The target is a DUF2188 domain-containing protein from an unclassified Rhodanobacter, or possibly one domain of it: MSVVFTIKEESNGLWGVYRDCELLIKQLTAAAAIKDGRELARLIHGQSGEAVTVALETPYSSILLARYAKPAPMLKLVAA

The starting binder is an antibody Fv: VH: QVQLQQSGAELVRPGTSVKISCKASGYYSRFLDLGWVKQRPGHGLEWIGDINLRYGITNYNEKFKGKATLTADTSSSTAYMQLSSLTSEDSAVYFCATSFFLEQYWGQGTTLTVSS VL: DIQMTQSSSSFSVSLGDRTTITCKASEDIKKKLAWFQQKPGNAPRLLISGASKLQTGVPSRFSGSGSGKDYTLSITSLQTEDVATYYCQQSSGFTYTFGGGTKLEIK

Structure prediction before any mutation:
């Protein structure tokens, strides 16, 4: 299953890191939110193997910041 | 997975201060916002505030400004709450907690007794 | 601050019955609402997030619903282990507020 992180500006000019509309990390500078969001996504991808994307959301656009693809499945040789 | 371990019970005199700790451990601990919750018998749960372990960014319930001070030690992944000018109204169980991803984690609680 | 009101402080309910617990916000909280269960001597346990999202390991007899200012927690087929106090919490802003709690008792 893919995981999507979203980095959005909040009402007080600070930024948050979201997953599926759930605020995970709040009241960061934009630079900190981008850095932490990308780092968290990389760690989750490394731990779970799931595909992970990180997007920066503005009122006008969504900007892809990072994408960690699911690795190809490895075939297991059972009879060998 | 996150674990939160709080410091032990405190028995203190009115007018003093106390400092309660909450140590976070686990793979994602450095990203956590740790919240603090007060529970007096008969009063339910009260949110005091929270702190980001990595940057020390705080939010406070207005009711607790001047009473509670939240700090963090990033290198040990430990949050602290200092309660000042203690009265019997501060006698309660205090929890630290966090929401992370699809799970919520709570410390075991720290009982504070303010006794003359 | 957003006020959260749980109108009943306690209910007495028979085993196997259905019950609902309500929570009202002073303003639209856009489904940013959680339900917690707490038994004496324990930390609260998250049951439902986002008004209706059942947490892992929570029995399917628990459900949540609502929008705007009005939210409900429903328990069907009440079990003895469901005897607890239930709290709602809003997370719509940067400050978080609990309701006063509703204690569920067995007749």
């Amino acid at each position: 299953m893919s995981v999507v992180f979203t980095i959005k500006e909040e009402s007080n000019g600070l930024w948050g890191v979201y997953r599926d509309c759930e605020l995970l990390i709040k009241q960061l500078t934009a630079a900190a939110a981008i850095k932490d969001g990308r780092e968290l996504a990389r760690l989750i991808h490394g731990q779970s193997g799931e595909a992970v994307t990180v997007a920066l959301e503005t009122p006008y656009s969504s900007i892809l910041l990072a994408r960690y693809a699911k690795p190809a499945p490895m075939l297991k040789l059972v009879a060998a | 997975q996150v674990q939160l371990q709080q410091s032990g019970a405190e028995l203190v005199r009115p007018g003093t201060s106390v400092k309660i700790s909450c140590k976070a451990s686990g793979y994602y601990s450095r990203f956590l916002d740790l919240g603090w919750v007060k529970q007096r018998p008969g009063h339910g749960l009260e949110w005091i505030g929270d702190i980001n372990l990595r940057y020390g960014i705080t939010n406070y319930n207005e009711k607790f400004k001047g009473k509670a001070t939240l700090t963090a030690d990033t290198s040990s992944s430990t949050a602290y709450m200092q309660l000042s000018s203690l009265t019997s109204e501060d006698s309660a169980v205090y929890f630290c907690a966090t929401s992370f991803f699809l799970e919520q984690y709570w410390g075991q609680g720290t009982t504070l007794t303010v006794s003359s | 601050d957003i006020q959260m009101t749980q109108s009943s402080s306690s209910f007495s309910v028979s085993l196997g019955d259905r019950t609902t617990i309500t929570c009202k916000a002073s303003e639209d909280i856009k489904k940013k609402l959680a339900w917690f269960q707490q038994k004496p001597g324990n930390a609260p346990r998250l049951l439902i997030s986002g008004a209706s999202k059942l947490q892992t390991g929570v029995p399917s007899r628990f459900s949540g619903s609502g929008s705007g200012k009005d939210y409900t927690l429903s328990i069907t087929s009440l079990q003895t282990e469901d005897v607890a106090t239930y709290y709602c919490q809003q997370s719509s802003g940067f400050t978080y507020t609990f309701g006063g709690g509703t204690k569920l008792e067995i007749k």

Heavy and light chain residues carry the prefixes H: and L:, target residues carry none, and numbering is sequential along each chain. Every structure and outcome here is a computer prediction, with no experiment behind it.

The site spans a helical face with acidic Asp36 and Glu39 beside hydrophobic Leu40, Leu43 and Ile44, strand residues including Glu22, Leu24 and Ile25, and loops bearing Asn12, Lys26 and Gln27. The starting design is the current lead as the trials begin.

What happens with threonine in place of H:Phe31 and tryptophan in place of H:Tyr55? The result is expected to be a weaker binder. H:Phe31 lay against Ile25, Asp36, Glu39, Leu40 and Leu43, while H:Tyr55 touched Leu28 and hydrogen-bonded to Asp36. The variant cannot be placed reliably, but threonine is probably too small to cover that patch, and tryptophan lacks tyrosine's hydroxyl.

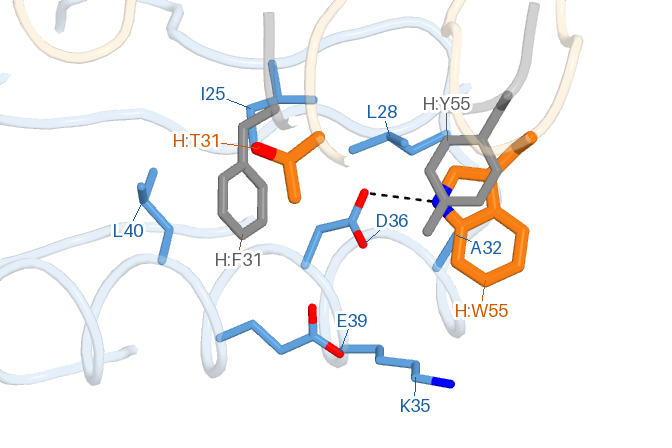
Tryptophan in place of H:Tyr55 and threonine in place of H:Phe31 near Ile25, Asp36 and Leu40, with old side chains gray, new ones orange and target residues blue. Only one of the repeated predictions is pictured each time, with dashes for its possible hydrogen bonds; only those that persist from model to model count as bonds in the text.

How about asparagine in place of H:Tyr55, with lysine in place of L:Tyr96? A much weaker binder is expected. The tyrosines hydrogen-bonded to Asp36 and Lys26, respectively. No dependable structure emerges, though asparagine may fall short of Asp36, and the new lysine could repel Lys26.

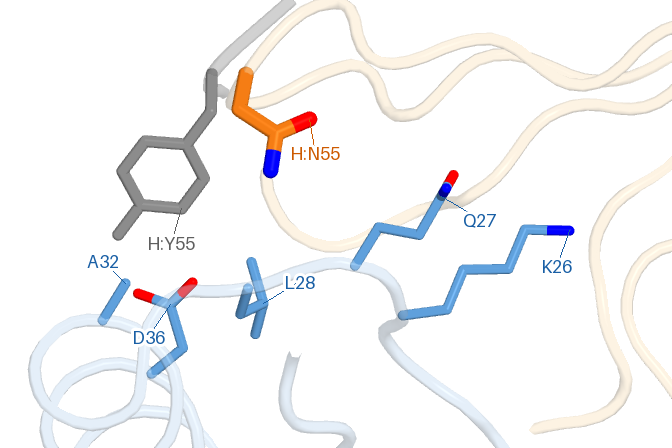
Asparagine in place of H:Tyr55, with Leu28, Ala32 and Asp36.

Next, what of serine in place of H:Asn52 and histidine in place of H:Asn59? This design is expected to bind more weakly. H:Asn52 only grazed Ile25, whereas H:Asn59 hydrogen-bonded to Gln27. A bulkier ring might disturb that bond, but the new arrangement is too uncertain to tell.

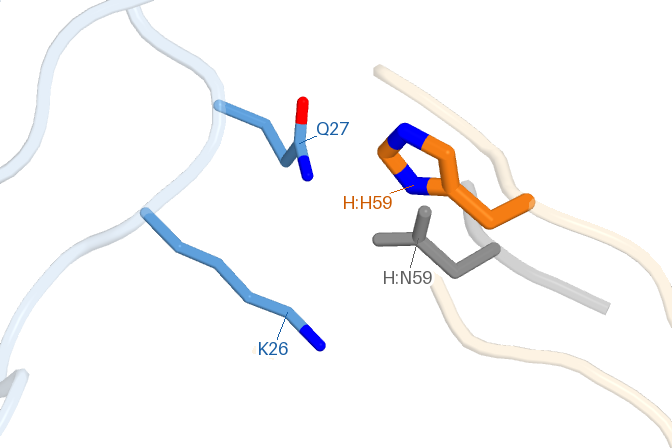
Histidine in place of H:Asn59, with Lys26 and Gln27.

What follows from arginine in place of H:Tyr55 and tyrosine in place of L:Phe94? The pair is expected to give a much stronger binder. H:Arg55 trades packing on Leu28 and a hydrogen bond to Asp36 for packing on Ala32 and a salt bridge to Asp36. L:Tyr94 keeps the backbone hydrogen bond to Lys26, shifts from Glu10 toward Leu23, and hydrogen-bonds to Asn12, which phenylalanine only touched.

Elsewhere, H:Leu102 reaches Arg19, while H:Tyr28 leaves Leu43 and H:Phe101 leaves Ile44. Both edits supply a well-matched polar partner, so either could contribute. They are carried forward in the current lead.

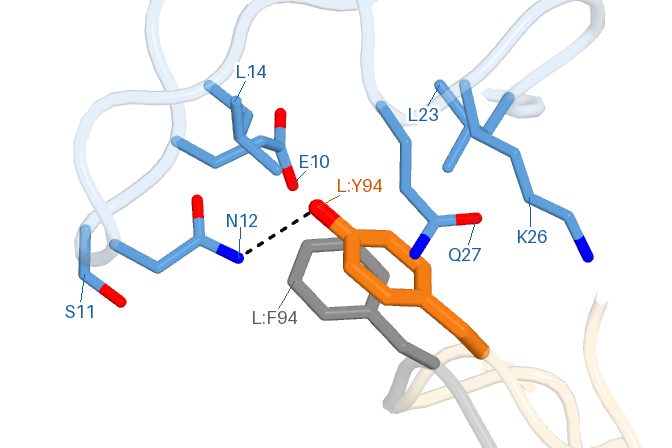
Tyrosine in place of L:Phe94, with Asn12, Leu23, Lys26 and Gln27.

How does the design fare with threonine in place of H:Tyr27 and histidine in place of L:Tyr94? It is expected to be a weaker binder. H:Thr27 hydrogen-bonds to Gln47 but gives up Leu43 and Ile44. L:His94 holds the backbone bond to Lys26 yet loses Asn12 and Leu23. H:Phe100 picks up Leu40, apparently too little to offset the smaller side chains.

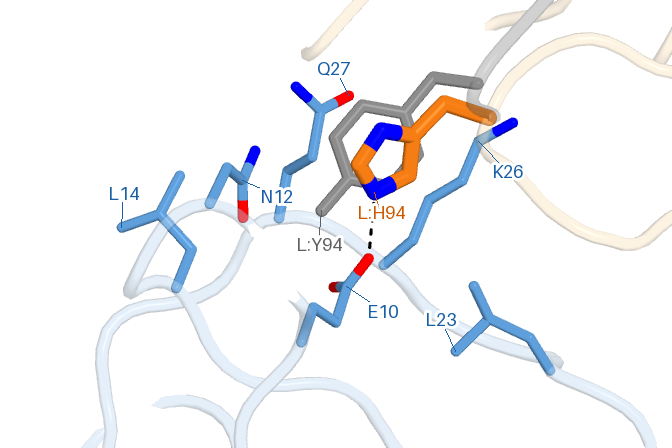
Histidine in place of L:Tyr94, with Asn12, Leu23, Lys26 and Gln27.

And with tyrosine in place of H:Phe31 and tryptophan in place of L:Tyr94? The prediction is for a weaker binder. H:Tyr31 hydrogen-bonds to Glu39 but lets go of Ile25 and Asp36, and H:Arg54 stops packing against Asp36. L:Trp94 spreads onto Glu10 and Leu14 while losing the Asn12 hydrogen bond. Extra bulk seems a poor exchange for the earlier fit.

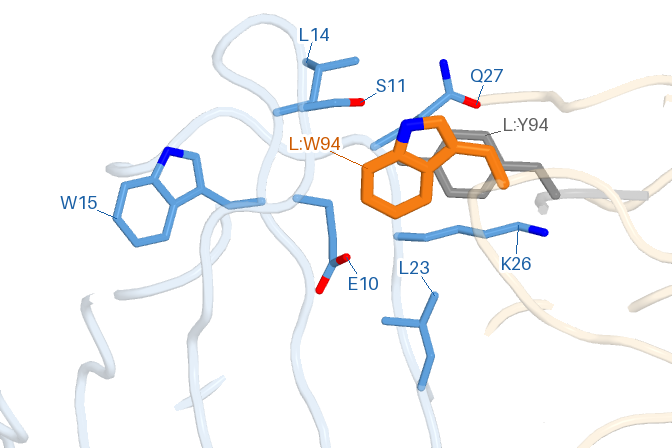
Tryptophan in place of L:Tyr94, with Glu10, Leu14, Leu23 and Lys26.

What comes of glutamate in place of H:Ile57 and glycine in place of H:Glu103? Binding is expected to be far weaker. H:Ile57 rested on Gln27, and H:Glu103 had no lasting target contact. The variant's position is unresolved, so the cause is unclear. Glutamate may pack poorly, or glycine may loosen the heavy chain's third binding loop.

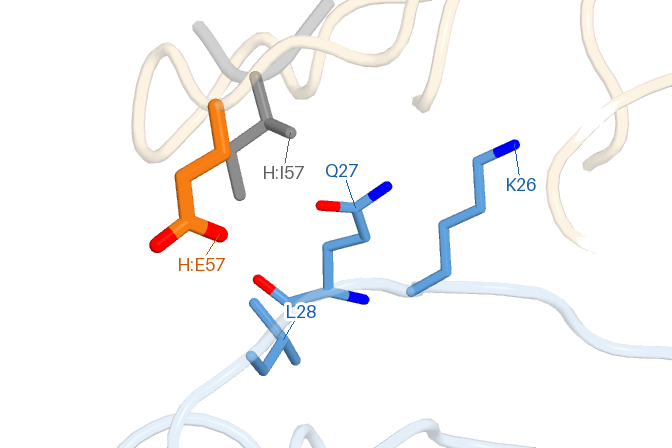
Glutamate in place of H:Ile57, with Lys26, Gln27 and Leu28.

Suppose the design has leucine in place of H:Asp50 and valine in place of H:Phe100? A far weaker binder is the expected result. H:Asp50 formed a salt bridge with Lys26, and H:Phe100 covered Leu24. There is no trustworthy structure to inspect, but leucine cannot balance a lysine's charge, and valine has much less reach than phenylalanine.

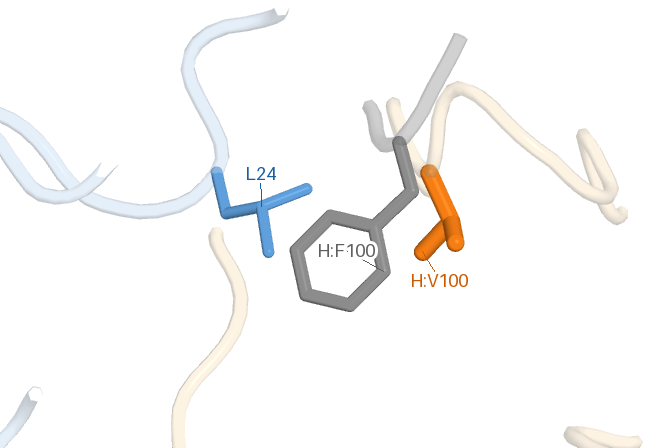
Valine in place of H:Phe100, with Leu24.

What about arginine in place of H:Phe31, alongside isoleucine in place of H:Phe101? This is expected to be a much weaker binder. H:Arg31 forms a salt bridge with Glu39 and still touches Leu43, but abandons Ile25, Asp36 and Leu40. H:Ile101 meets Leu24 instead of Glu22, and H:Arg54 loses its packing on Asp36. A charge pair probably cannot replace a ring covering hydrophobic surface.

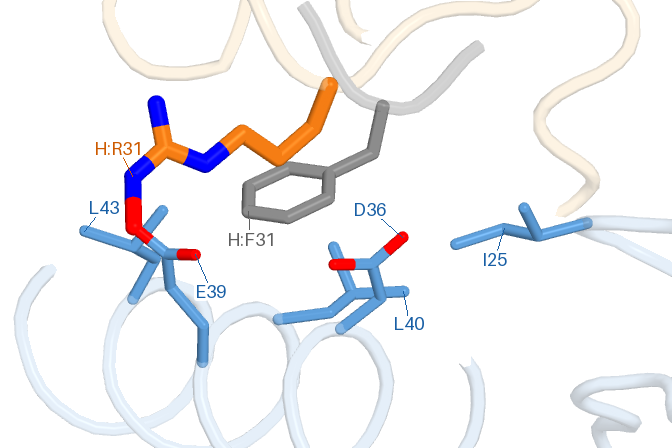
Arginine in place of H:Phe31, with Ile25, Glu39, Leu40 and Leu43.

Where do leucine in place of H:Ile57 and isoleucine in place of H:Phe100 leave things? They are expected to make a weaker binder. H:Leu57 still lies against Gln27, but H:Ile100 only brushes Leu24, and H:Leu102 loses Arg19. The visible losses cluster around H:100, suggesting that a branched aliphatic side chain fills this space poorly.

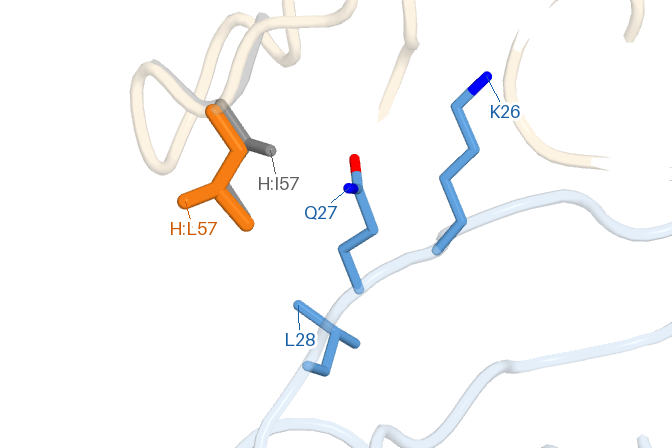
Leucine in place of H:Ile57, with Lys26, Gln27 and Leu28.

What is the effect of lysine in place of H:Arg54 and tyrosine in place of H:Arg55? The variant is expected to be about as strong a binder as the current lead, which stays. H:Lys54 keeps the salt bridge to Asp36 and loses the one to Glu39, but also escapes a close approach to positively charged Lys35. H:Tyr55 recovers Leu28 and its hydrogen bond to Asp36. This hints that L:Tyr94 mattered more in the earlier gain, though the lysine clouds the comparison.

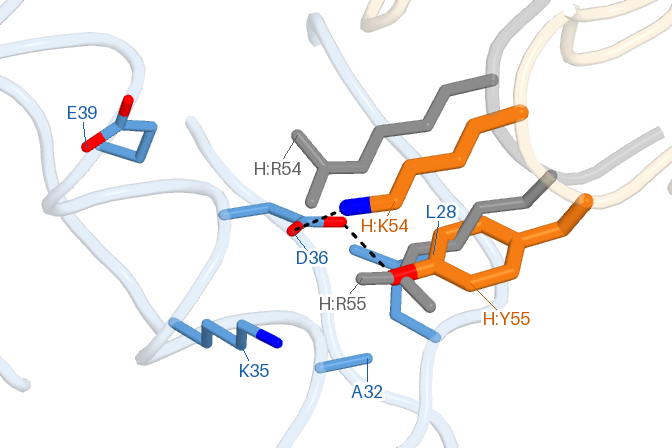
Tyrosine in place of H:Arg55 and lysine in place of H:Arg54, with Leu28, Lys35, Asp36 and Glu39.

How do histidine in place of H:Tyr28 and serine in place of L:Gly50 turn out? Expected binding is essentially unchanged, and neither edit is kept. H:His28 sits against Leu40 as tyrosine did. L:Ser50 hydrogen-bonds to Glu22, which glycine scarcely reached, but such a bond may do little more than replace one to water.

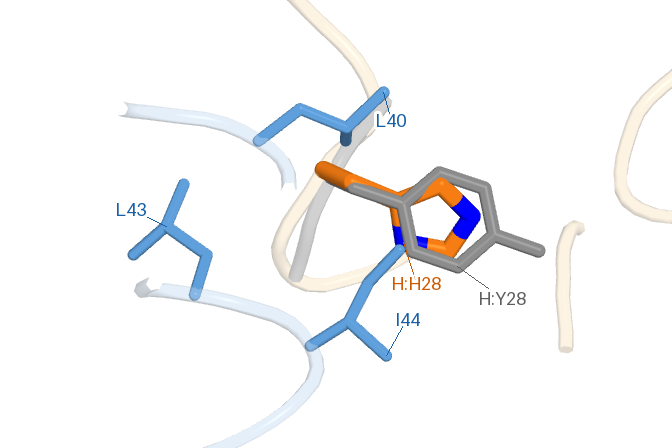
Histidine in place of H:Tyr28, with Leu40, Leu43 and Ile44.

What results from tyrosine in place of H:Phe100 and alanine in place of L:Tyr94? The design is expected to be a far weaker binder. H:Tyr100 moves from Leu24 to Glu22, and L:Ala94 retains no stable hold on Asn12, Leu23, Lys26 or Gln27. L:Lys32 loses its bond to the Cys21 backbone, and H:Arg54 its packing on Asp36. H:Asp33 gains the Lys26 backbone and H:Phe101 gains Ile44, but these apparently cannot compensate.

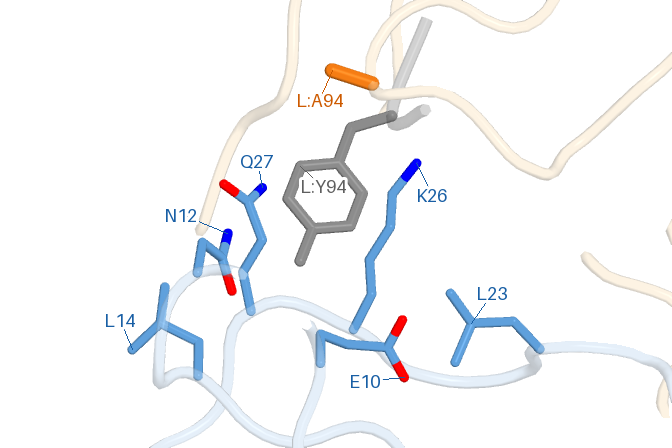
Alanine in place of L:Tyr94, with Asn12, Leu23, Lys26 and Gln27.

What if histidine in place of H:Tyr28 comes with serine in place of L:Lys32? A much weaker binder is expected. H:His28 again touches Leu40, but L:Ser32 loses the hydrogen bond to the Cys21 backbone, and L:Tyr94 shifts from Leu23 toward Asn12. Because the histidine was tolerated with a different partner edit, losing the long lysine is the likelier cause.

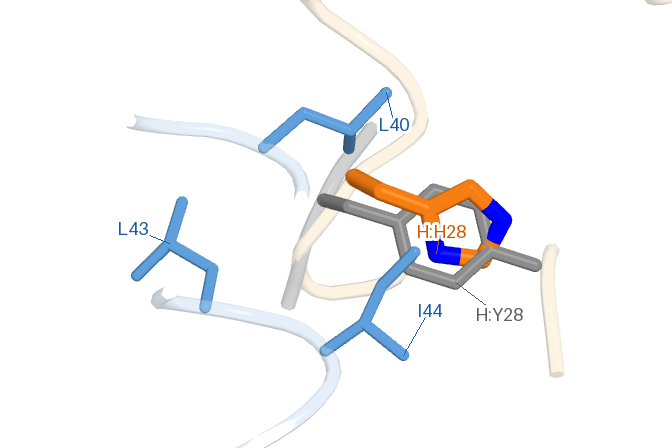
Histidine in place of H:Tyr28, with Leu40, Leu43 and Ile44.

How do glutamate in place of H:Asp33 and tryptophan in place of H:Phe100 fare? Together they are expected to make a stronger binder. Aspartate hardly reached Leu24 and Lys26, whereas the longer H:Glu33 packs against Ile25 and engages Lys26 through both a salt bridge and a hydrogen bond to its backbone. H:Trp100 spans Leu24 and Leu40.

H:Phe101 and H:Leu102 also gain backbone hydrogen bonds to Glu22, while L:Tyr94 loses its backbone bond to Lys26. Greater reach plausibly helps at both edited positions, though their shares cannot be separated. Both edits join the current lead.

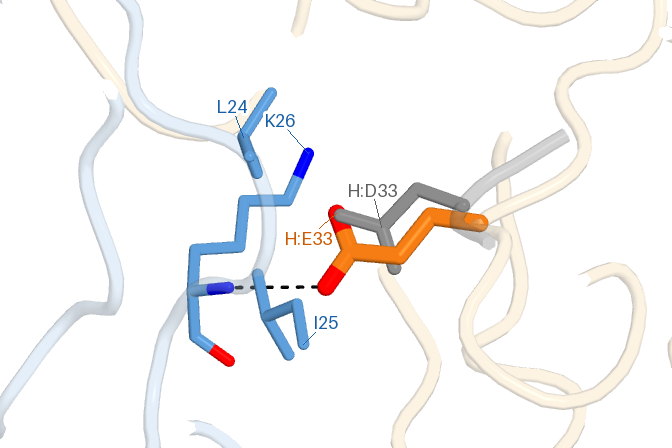
Glutamate in place of H:Asp33, with Leu24, Ile25 and Lys26.

That design is the best overall, carrying H:Glu33, H:Arg55, H:Trp100 and L:Tyr94. Its interface is confidently modelled, and it is expected to be a much stronger binder than the start: VH: QVQLQQSGAELVRPGTSVKISCKASGYYSRFLELGWVKQRPGHGLEWIGDINLRRGITNYNEKFKGKATLTADTSSSTAYMQLSSLTSEDSAVYFCATSWFLEQYWGQGTTLTVSS VL: DIQMTQSSSSFSVSLGDRTTITCKASEDIKKKLAWFQQKPGNAPRLLISGASKLQTGVPSRFSGSGSGKDYTLSITSLQTEDVATYYCQQSSGYTYTFGGGTKLEIK

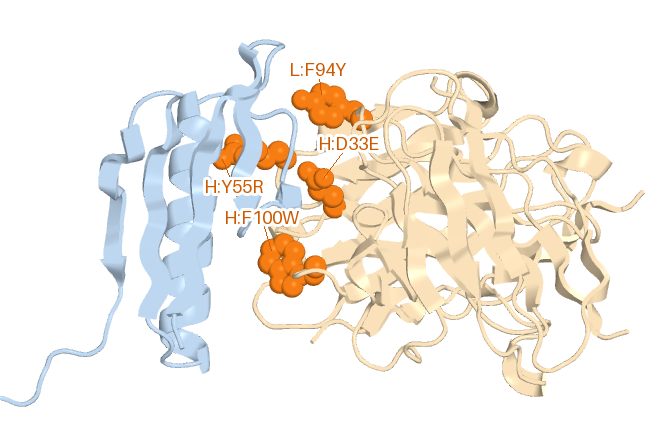
The whole final complex, with the target pale blue, the binder pale orange and side chains that differ from the start as orange spheres.

For this target, the predictions favor surrounding Lys26 with acidic H:Glu33 and H:Asp50 and the hydrogen-bonding L:Tyr96. They favor aromatic cover for the hydrophobic surface: H:Phe31 over Ile25, Leu40 and Leu43, H:Trp100 across Leu24 and Leu40, H:Tyr27 on Leu43 and Ile44, and H:Phe101 against Phe5, Arg19 and Leu24. Asp36 suits long hydrogen-bond donors, with arginine or lysine at H:54 and arginine or tyrosine at H:55. The target's loops are best served by L:Tyr94 at Asn12, H:Ile57 and H:Asn59 at Gln27, and probably L:Lys32 at Cys21.

With the caution that edits always came in pairs, the predictions argue against shrinking these aromatic side chains, removing Lys26's acidic partners or putting a positive charge beside it, and giving up hydrophobic packing for a new polar bond.